# Editing a helical minibinder against a Bacillus cytosolic protein

The starting design is an 83-residue minibinder that lays its third helix across the strands of a cytosolic protein from Bacillus. All structures and binding outcomes here are computed predictions, not measurements.

Target, possibly a single domain: MTLGQKFKRFMSNHTETSDEHPVSELKSHYYKSTNAQVFQALEAMLSGHASYQVTSVSAERGEISANISMPKKAFLVATVISIRPFETAVDFNVTTETALPTDFGYSEKTVFSLYDELDKQLPRIDRS

Starting binder: EYIIYIKRKIYRILEKLKNRGDFEKVDKFIKYLYEIEEREYELEKAKNKGDYSAFIKTIVYFYSEYKKVMRIIKYELEEEKEQ

Predicted structure:
Amino acid sequence: MTLGQKFKRFMSNHTETSDEHPVSELKSHYYKSTNAQVFQALEAMLSGHASYQVTSVSAERGEISANISMPKKAFLVATVISIRPFETAVDFNVTTETALPTDFGYSEKTVFSLYDELDKQLPRIDRS
Amino acid sequence: EYIIYIKRKIYRILEKLKNRGDFEKVDKFIKYLYEIEEREYELEKAKNKGDYSAFIKTIVYFYSEYKKVMRIIKYELEEEKEQ
């Protein structure tokens, strides 16, 4: 498989969040919390989930990575960055590890689930 | 690819900061440039292995770093407008 084919498959099986994302549910969530509070909540959420295996934690980079074993294999990297002391963004990047050219929305639904759970634990800044 | 695009944006911001003499922010963005280059090196290593899983994970790490840096850049530009 060529490098171009590998990249094309990646783009079809990848979901990311951003402030400008055209899908409103994939726009980055902000929390009225410190960087440390958000990072701690995120780390605890990922470490406590049976389907997730945390592979890397770096508070210095604001980065946590995990393998997802069920229902489909995927790889997740989450980032935490504060633009102000009590305005902290969380971004997710999820890629399904499949040989198929599409994951049929699995990575997207994974992000929805992660944000839903995080919103229950942290005071989200909601600016629809 | 993405590396060239983000390096160009960082260099343009560094030039503006140097012209204003804000060397504290210059040092901050130089650190971000080094972090991006570190991830670039790991991506090149993964390409040479031919392992799809390792390659994908390396891309996800790089993309996450890229998004973090771009958010910081956006915030710095917004503070400039408020002045």

On helix 3, binder Val60 and Tyr61 cover target Phe75 and Val77. Farther along, binder Lys67, Arg71 and Lys74 meet the target's acidic Glu16, Asp19, Glu20 and Asp91. Helix 2 sits beside target Arg61 and Glu63. Each mutant is built on the current lead, initially this design, and compared with it.

## K57M/Y61D

This pair is expected to hurt binding. In the lead, binder Lys57 hydrogen-bonds to target Asn67, and binder Tyr61 to target Ser65. The mutant cannot be placed reliably, so its contacts are unknown. Methionine cannot replace lysine as a donor, and aspartate may be repelled by target Glu63.

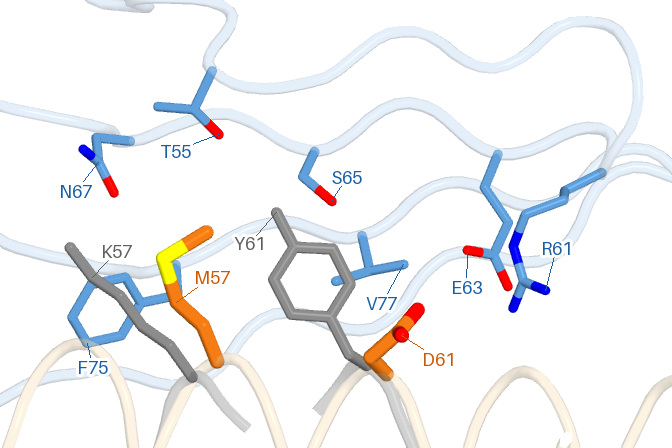
K57M/Y61D near target Glu63, Asn67 and Phe75, with old side chains gray, new ones orange and target residues blue. Each close-up shows one of several predicted models, with close polar atoms joined by dashes; the discussion ignores those that don't recur across predictions.

## Y52R/K57I

These edits are predicted to be damaging. They remove binder Tyr52, which rests against target Met1, Lys6 and Arg9, and the lysine that reaches target Asn67. Either loss could matter, but no dependable model of the complex emerges.

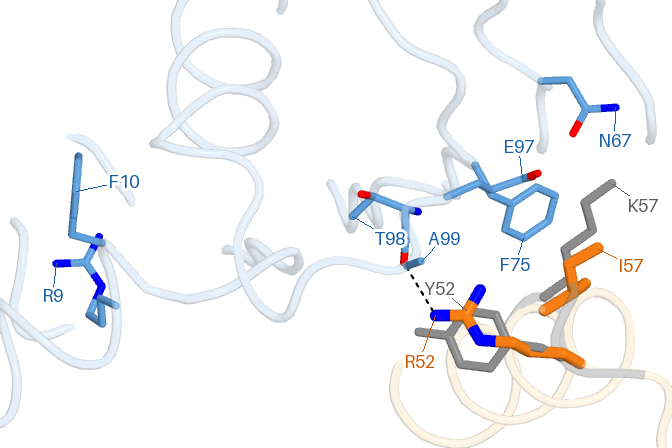
Y52R/K57I near target Arg9, Asn67 and Phe75.

## V60A/E65M/R71K

This mutant is expected to help and becomes the current lead. Binder Ala60 touches less of the target than valine does, but keeps target Phe75 and makes a backbone hydrogen bond to target Asn93. Binder Lys71 preserves the salt bridges to target Asp19 and Asp91. E65M removes a negative charge beside target Glu63 without adding a lasting contact. Less repulsion and a closer fit are both plausible explanations.

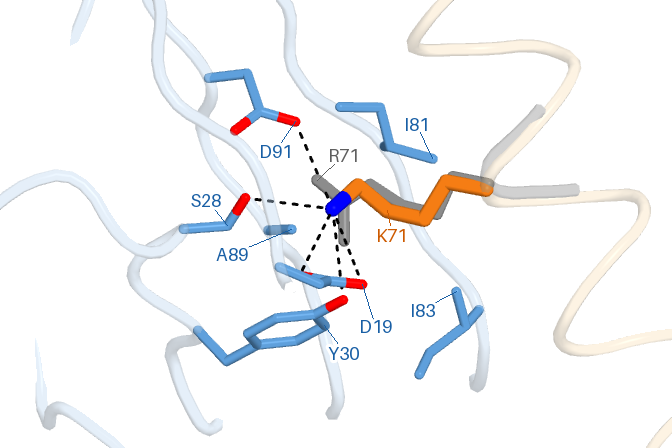
R71K among target Asp19, Ser28, Tyr30 and Asp91.

## E35Q/K57R/A60K

The combination is predicted to be severely damaging. In the lead, binder Glu35 touches target Arg61, while binder Lys57 and Ala60 lie against target Phe75. The mutant has no trustworthy placement. A long, charged lysine may not fit the space alanine occupies, though the other edits could contribute.

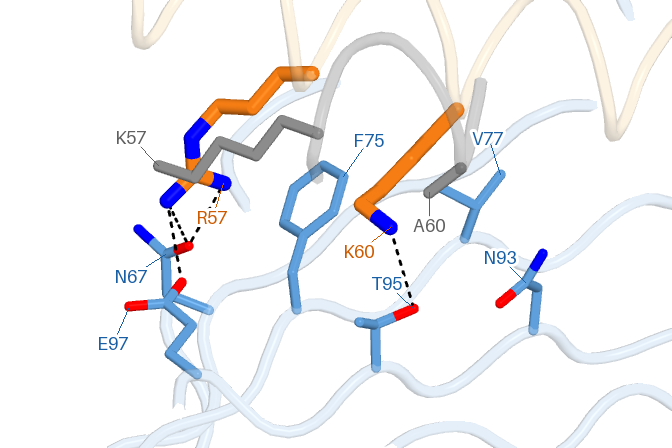
K57R/A60K near target Phe75, Val77 and Asn93.

## E38R/K67R

Both edits together are predicted to be tolerated, and the lead stands. Binder Arg38 loses glutamate's salt bridge to target Arg61. Binder Arg67 still pairs with target Glu16 but drops a hydrogen bond to the backbone of target Thr17. Neither lost contact appears essential.

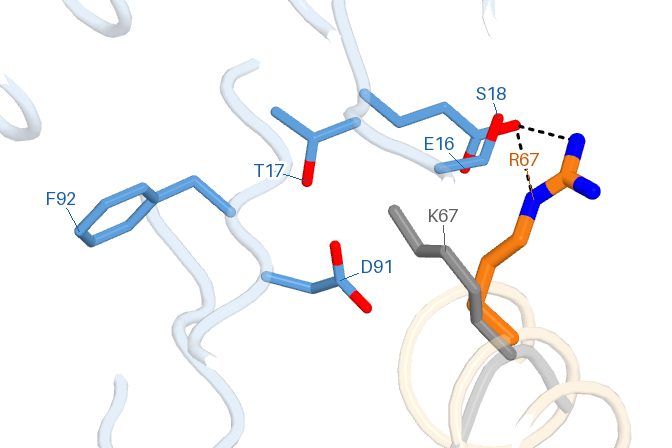
K67R beside target Glu16 and Thr17.

## F23Y/S53L/Y75V

Little change is expected, so these edits are not kept. Binder position 23 stays off the interface, and binder Leu53 replaces a hydrogen bond to target Glu97 with simple packing. Binder Val75 gives up tyrosine's hydrogen bonds to target Tyr30 and Arg127 but still touches target Ile83, which may be enough.

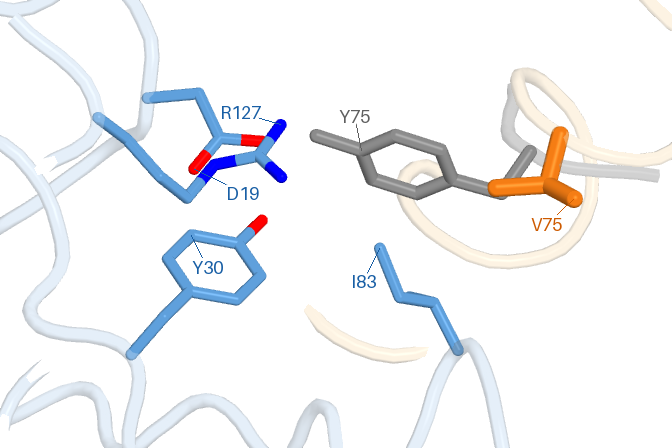
Y75V near target Tyr30, Ile83 and Arg127.

## I59K/Y61I

This pair is predicted to be strongly advantageous and is carried forward. Binder Lys59 loses isoleucine's contact with target Phe10. Binder Ile61 keeps target Phe75 but lets go of target Glu63, Ser65 and Val77. Meanwhile, binder Lys57 gains a salt bridge to target Glu97. A compact hydrophobic side chain may seat the helix better than tyrosine, but the contacts, mostly losses, do not readily explain so large a gain.

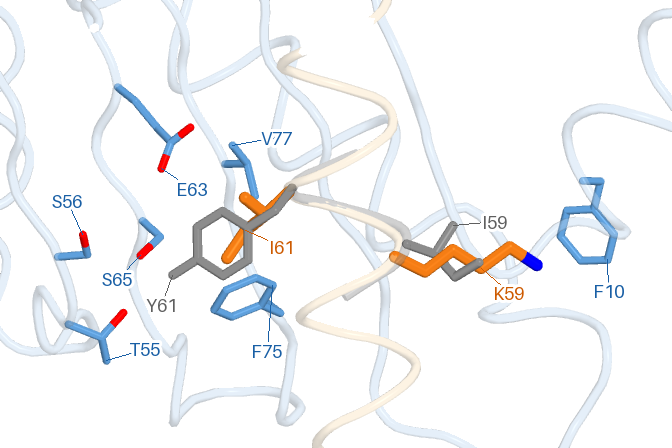
I59K/Y61I near target Phe10, Ser65 and Phe75.

## R39D/K74R/Y75V

The predicted effect is neutral, leaving the lead unchanged. Reversing the charge at binder position 39 turns repulsion from target Arg61 into a salt bridge, and does the opposite at target Glu63. Binder Arg74 loses lysine's bridges to target Asp19 and Glu20, while binder Val75 retains only target Ile83. Gains and losses may cancel.

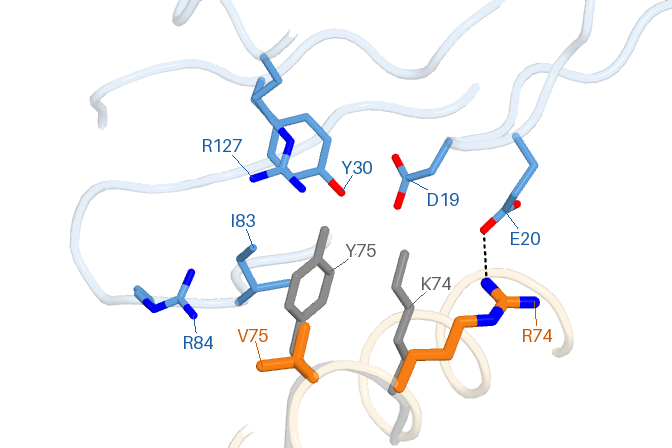
K74R/Y75V near target Asp19, Glu20 and Ile83.

## E35R/K57L/A60G

This mutant is expected to hurt badly. Binder Arg35 gains a salt bridge to target Glu63, but the binder shifts. Its Leu57 trades target Asn67, Phe75 and Glu97 for Val77 and Asn93, and its Gly60 and Ile61 both leave target Phe75. Losing lysine's polar anchors may let the helix slide, and glycine tends to loosen helices.

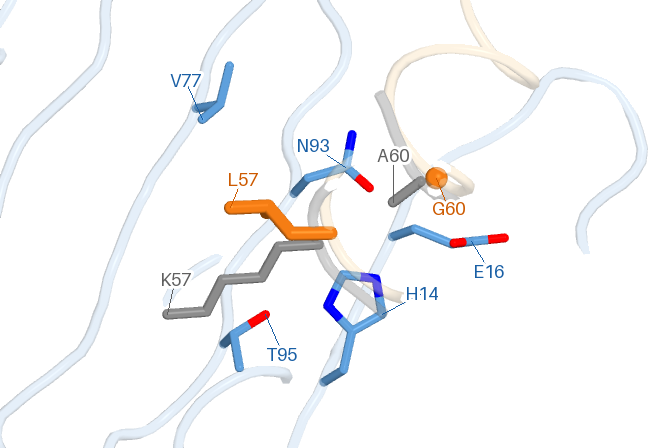
K57L/A60G near target Val77 and Asn93, with the old binder laid onto the new pose.

## I56M/Y75V

These edits are predicted to be tolerated but are not adopted. Where isoleucine only grazes target Thr95, binder Met56 lies against target Phe75, Thr95 and Glu97. Binder Val75 again sheds tyrosine's hydrogen bonds. The extra packing either offsets that loss or matters little.

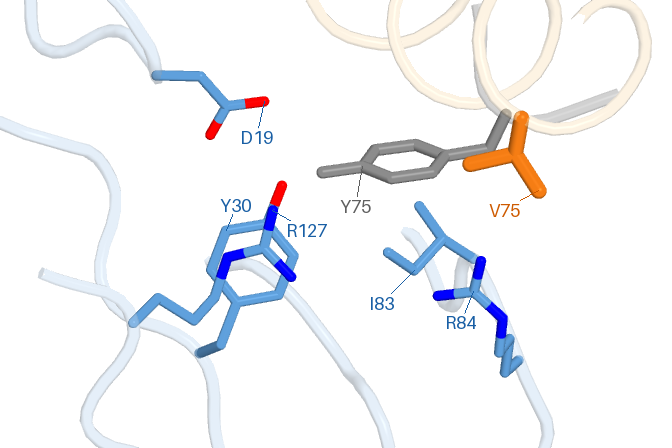
Y75V beside target Asp19, Tyr30 and Ile83.

## R39D/Y63D/I72L/E79A

This set is expected to help and becomes the current lead. Binder Asp39 pairs with target Arg61 as binder Glu38 releases it, and binder Leu72 keeps isoleucine's contact with target Ile81. Binder Asp63, replacing an unengaged tyrosine, sits near the like-charged target Glu16, while binder position 79 stays out of contact. Elsewhere, binder Tyr52 gains a hydrogen bond to the backbone of target Thr98. These mixed changes single out no cause.

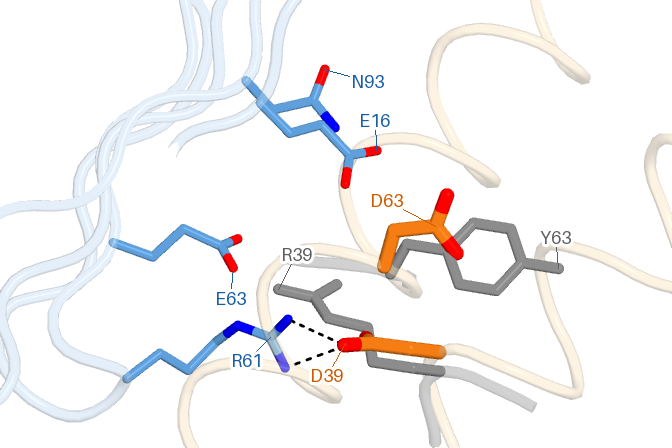
R39D/Y63D near target Glu16, Arg61 and Glu63.

## K31D/K67S/K68R/K74R

Together these are predicted to be damaging. Binder Asp31 loses a hydrogen bond to the backbone of target Glu60. Binder Ser67 reduces the salt bridge with target Glu16 to a hydrogen bond, and binder Arg74 forfeits lysine's bridges. Binder Arg68 still bonds to the backbone of target Arg61 but brings their positive charges close. Poorer charge matching is a likely explanation.

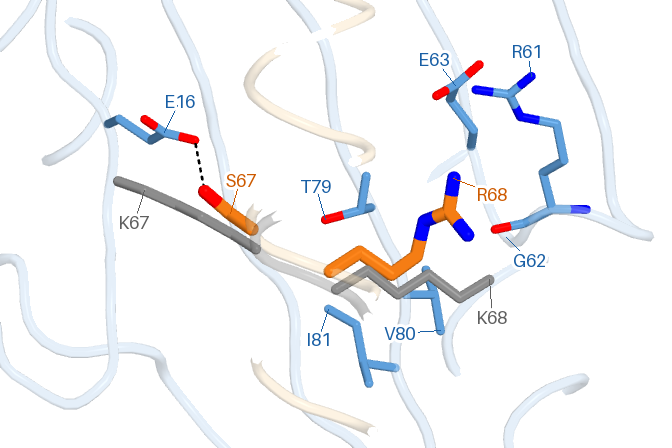
K67S/K68R near target Glu16, Arg61 and Ile81.

## K31E/A60S/M65N/Y75L

These edits are expected to hurt greatly. Binder Glu31 loses target Glu60, binder Asn65 only brushes target Arg61 where methionine packs, and binder Leu75 keeps just target Ile83. Binder Ser60 still meets target Phe75, but its hydroxyl may suit that nonpolar spot poorly. The size of the drop is not obvious from the contacts.

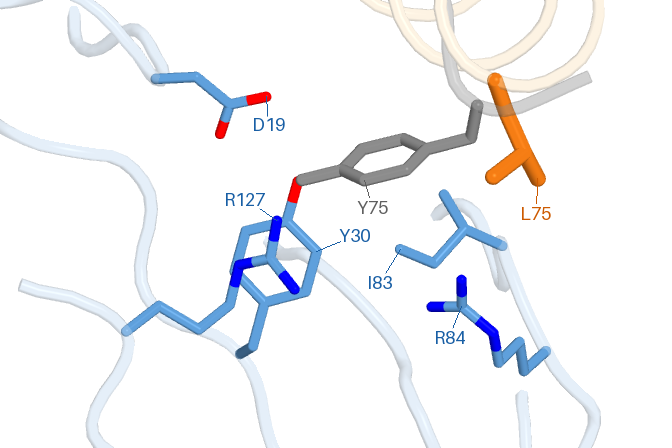
Y75L near target Tyr30, Ile83 and Arg127.

## K9L/S53L

This pair is predicted to make little difference and is set aside. Binder position 9 has no target partner before or after. Binder Leu53 leans on target Glu97, which serine scarcely reaches, but a hydrophobic group probably gains little beside an acidic loop residue.

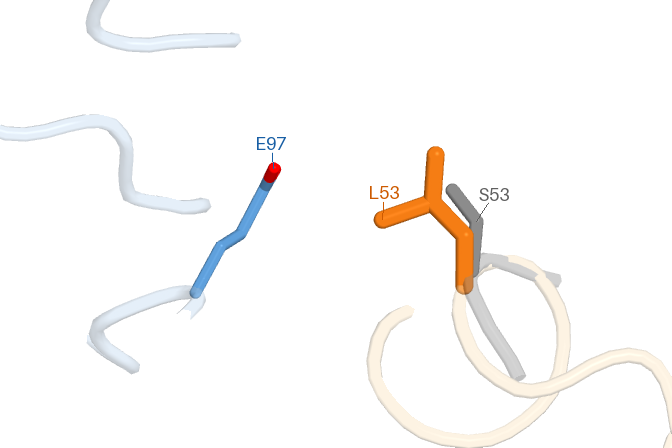
S53L beside target Glu97.

## E35V/K68A/K74M

The mutant is predicted to be damaging. Binder Val35 removes a charge near target Glu60 and touches target Arg61. However, binder Ala68 cannot reach target Thr79 or the backbone of target Arg61, and binder Met74 abandons target Asp19 and Glu20. Losing the lysines seems to outweigh any relief.

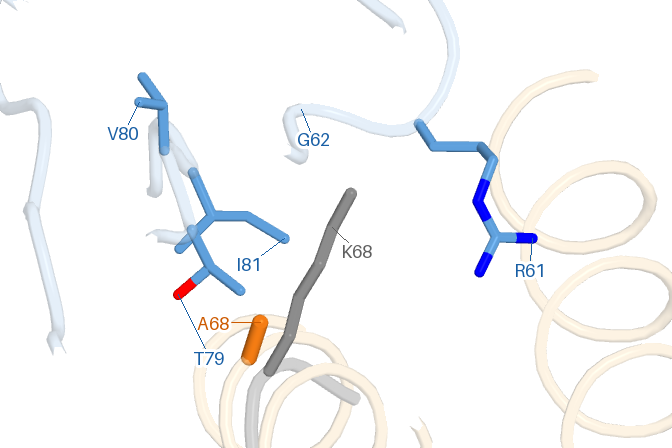
K68A near target Arg61, Thr79 and Ile81.

## I3H/S53L

These edits are expected to be tolerated, and the lead stays. Binder His3, like the isoleucine it replaces, makes no lasting target contact. Binder Leu53 again meets target Glu97 without evident benefit.

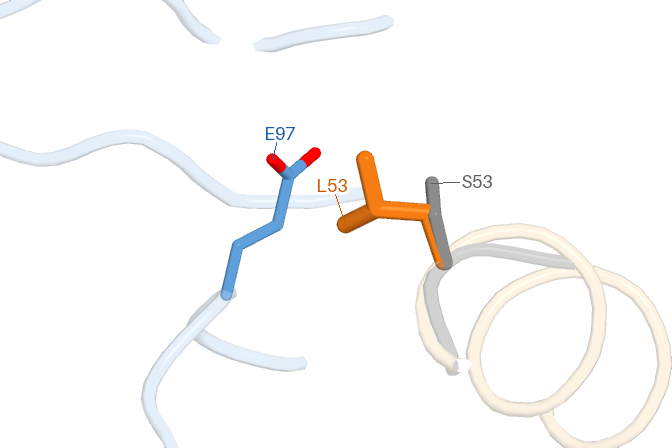
S53L next to target Glu97.

## S53T/I56T/K57E/K68L

This combination is expected to hurt. Neither new threonine engages the target, so binder position 56 loses target Thr95 and Glu97. Binder Glu57 drops the bond to target Asn67 and faces the like-charged target Glu97. Binder Leu68 preserves packing with target Thr79 and Ile81 but cannot bond to the backbone of target Arg61. The lysines' charged tips may matter beyond their packing.

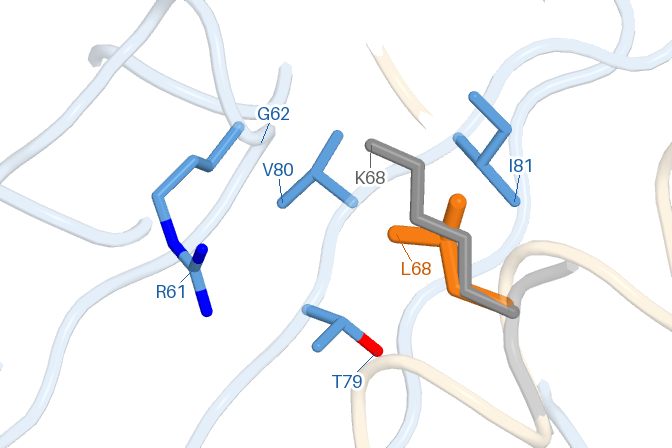
K68L near target Arg61, Thr79 and Ile81.

## The final design

The best design carries R39D/I59K/V60A/Y61I/Y63D/E65M/R71K/I72L/E79A. Its interface is confidently modelled, and it is predicted to bind far better than the start.

Final binder: EYIIYIKRKIYRILEKLKNRGDFEKVDKFIKYLYEIEEDEYELEKAKNKGDYSAFIKTKAIFDSMYKKVMKLIKYELEAEKEQ

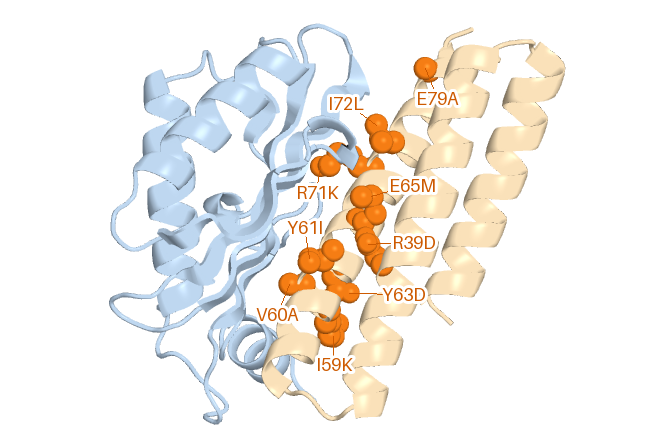
The final complex, with the target pale blue, the binder pale orange and changed side chains as orange spheres.

## What this target wants

Because edits always come in groups, each positional preference is an inference. The predictions favor compact nonpolar side chains over target Phe75: alanine at binder position 60 and isoleucine at 61. Leucine or isoleucine at binder position 72 covers target Ile81.

Around this patch they favor lysines, whose long stems pack while their tips make polar contacts. Binder Lys57 reaches target Asn67, binder Lys68 reaches the backbone of target Arg61, and binder Lys67, Lys71 and Lys74 match the target's acidic cluster. Binder Asp39 and the uncharged Met65 fit beside target Arg61, while binder positions 53 and 75 accept leucine and valine, respectively.

On the binder, the predictions argue against replacing Lys57 or Lys68, putting glycine, serine or lysine at position 60, or placing aspartate at 61. They give little reason to add hydrophobic contacts at the rim for their own sake.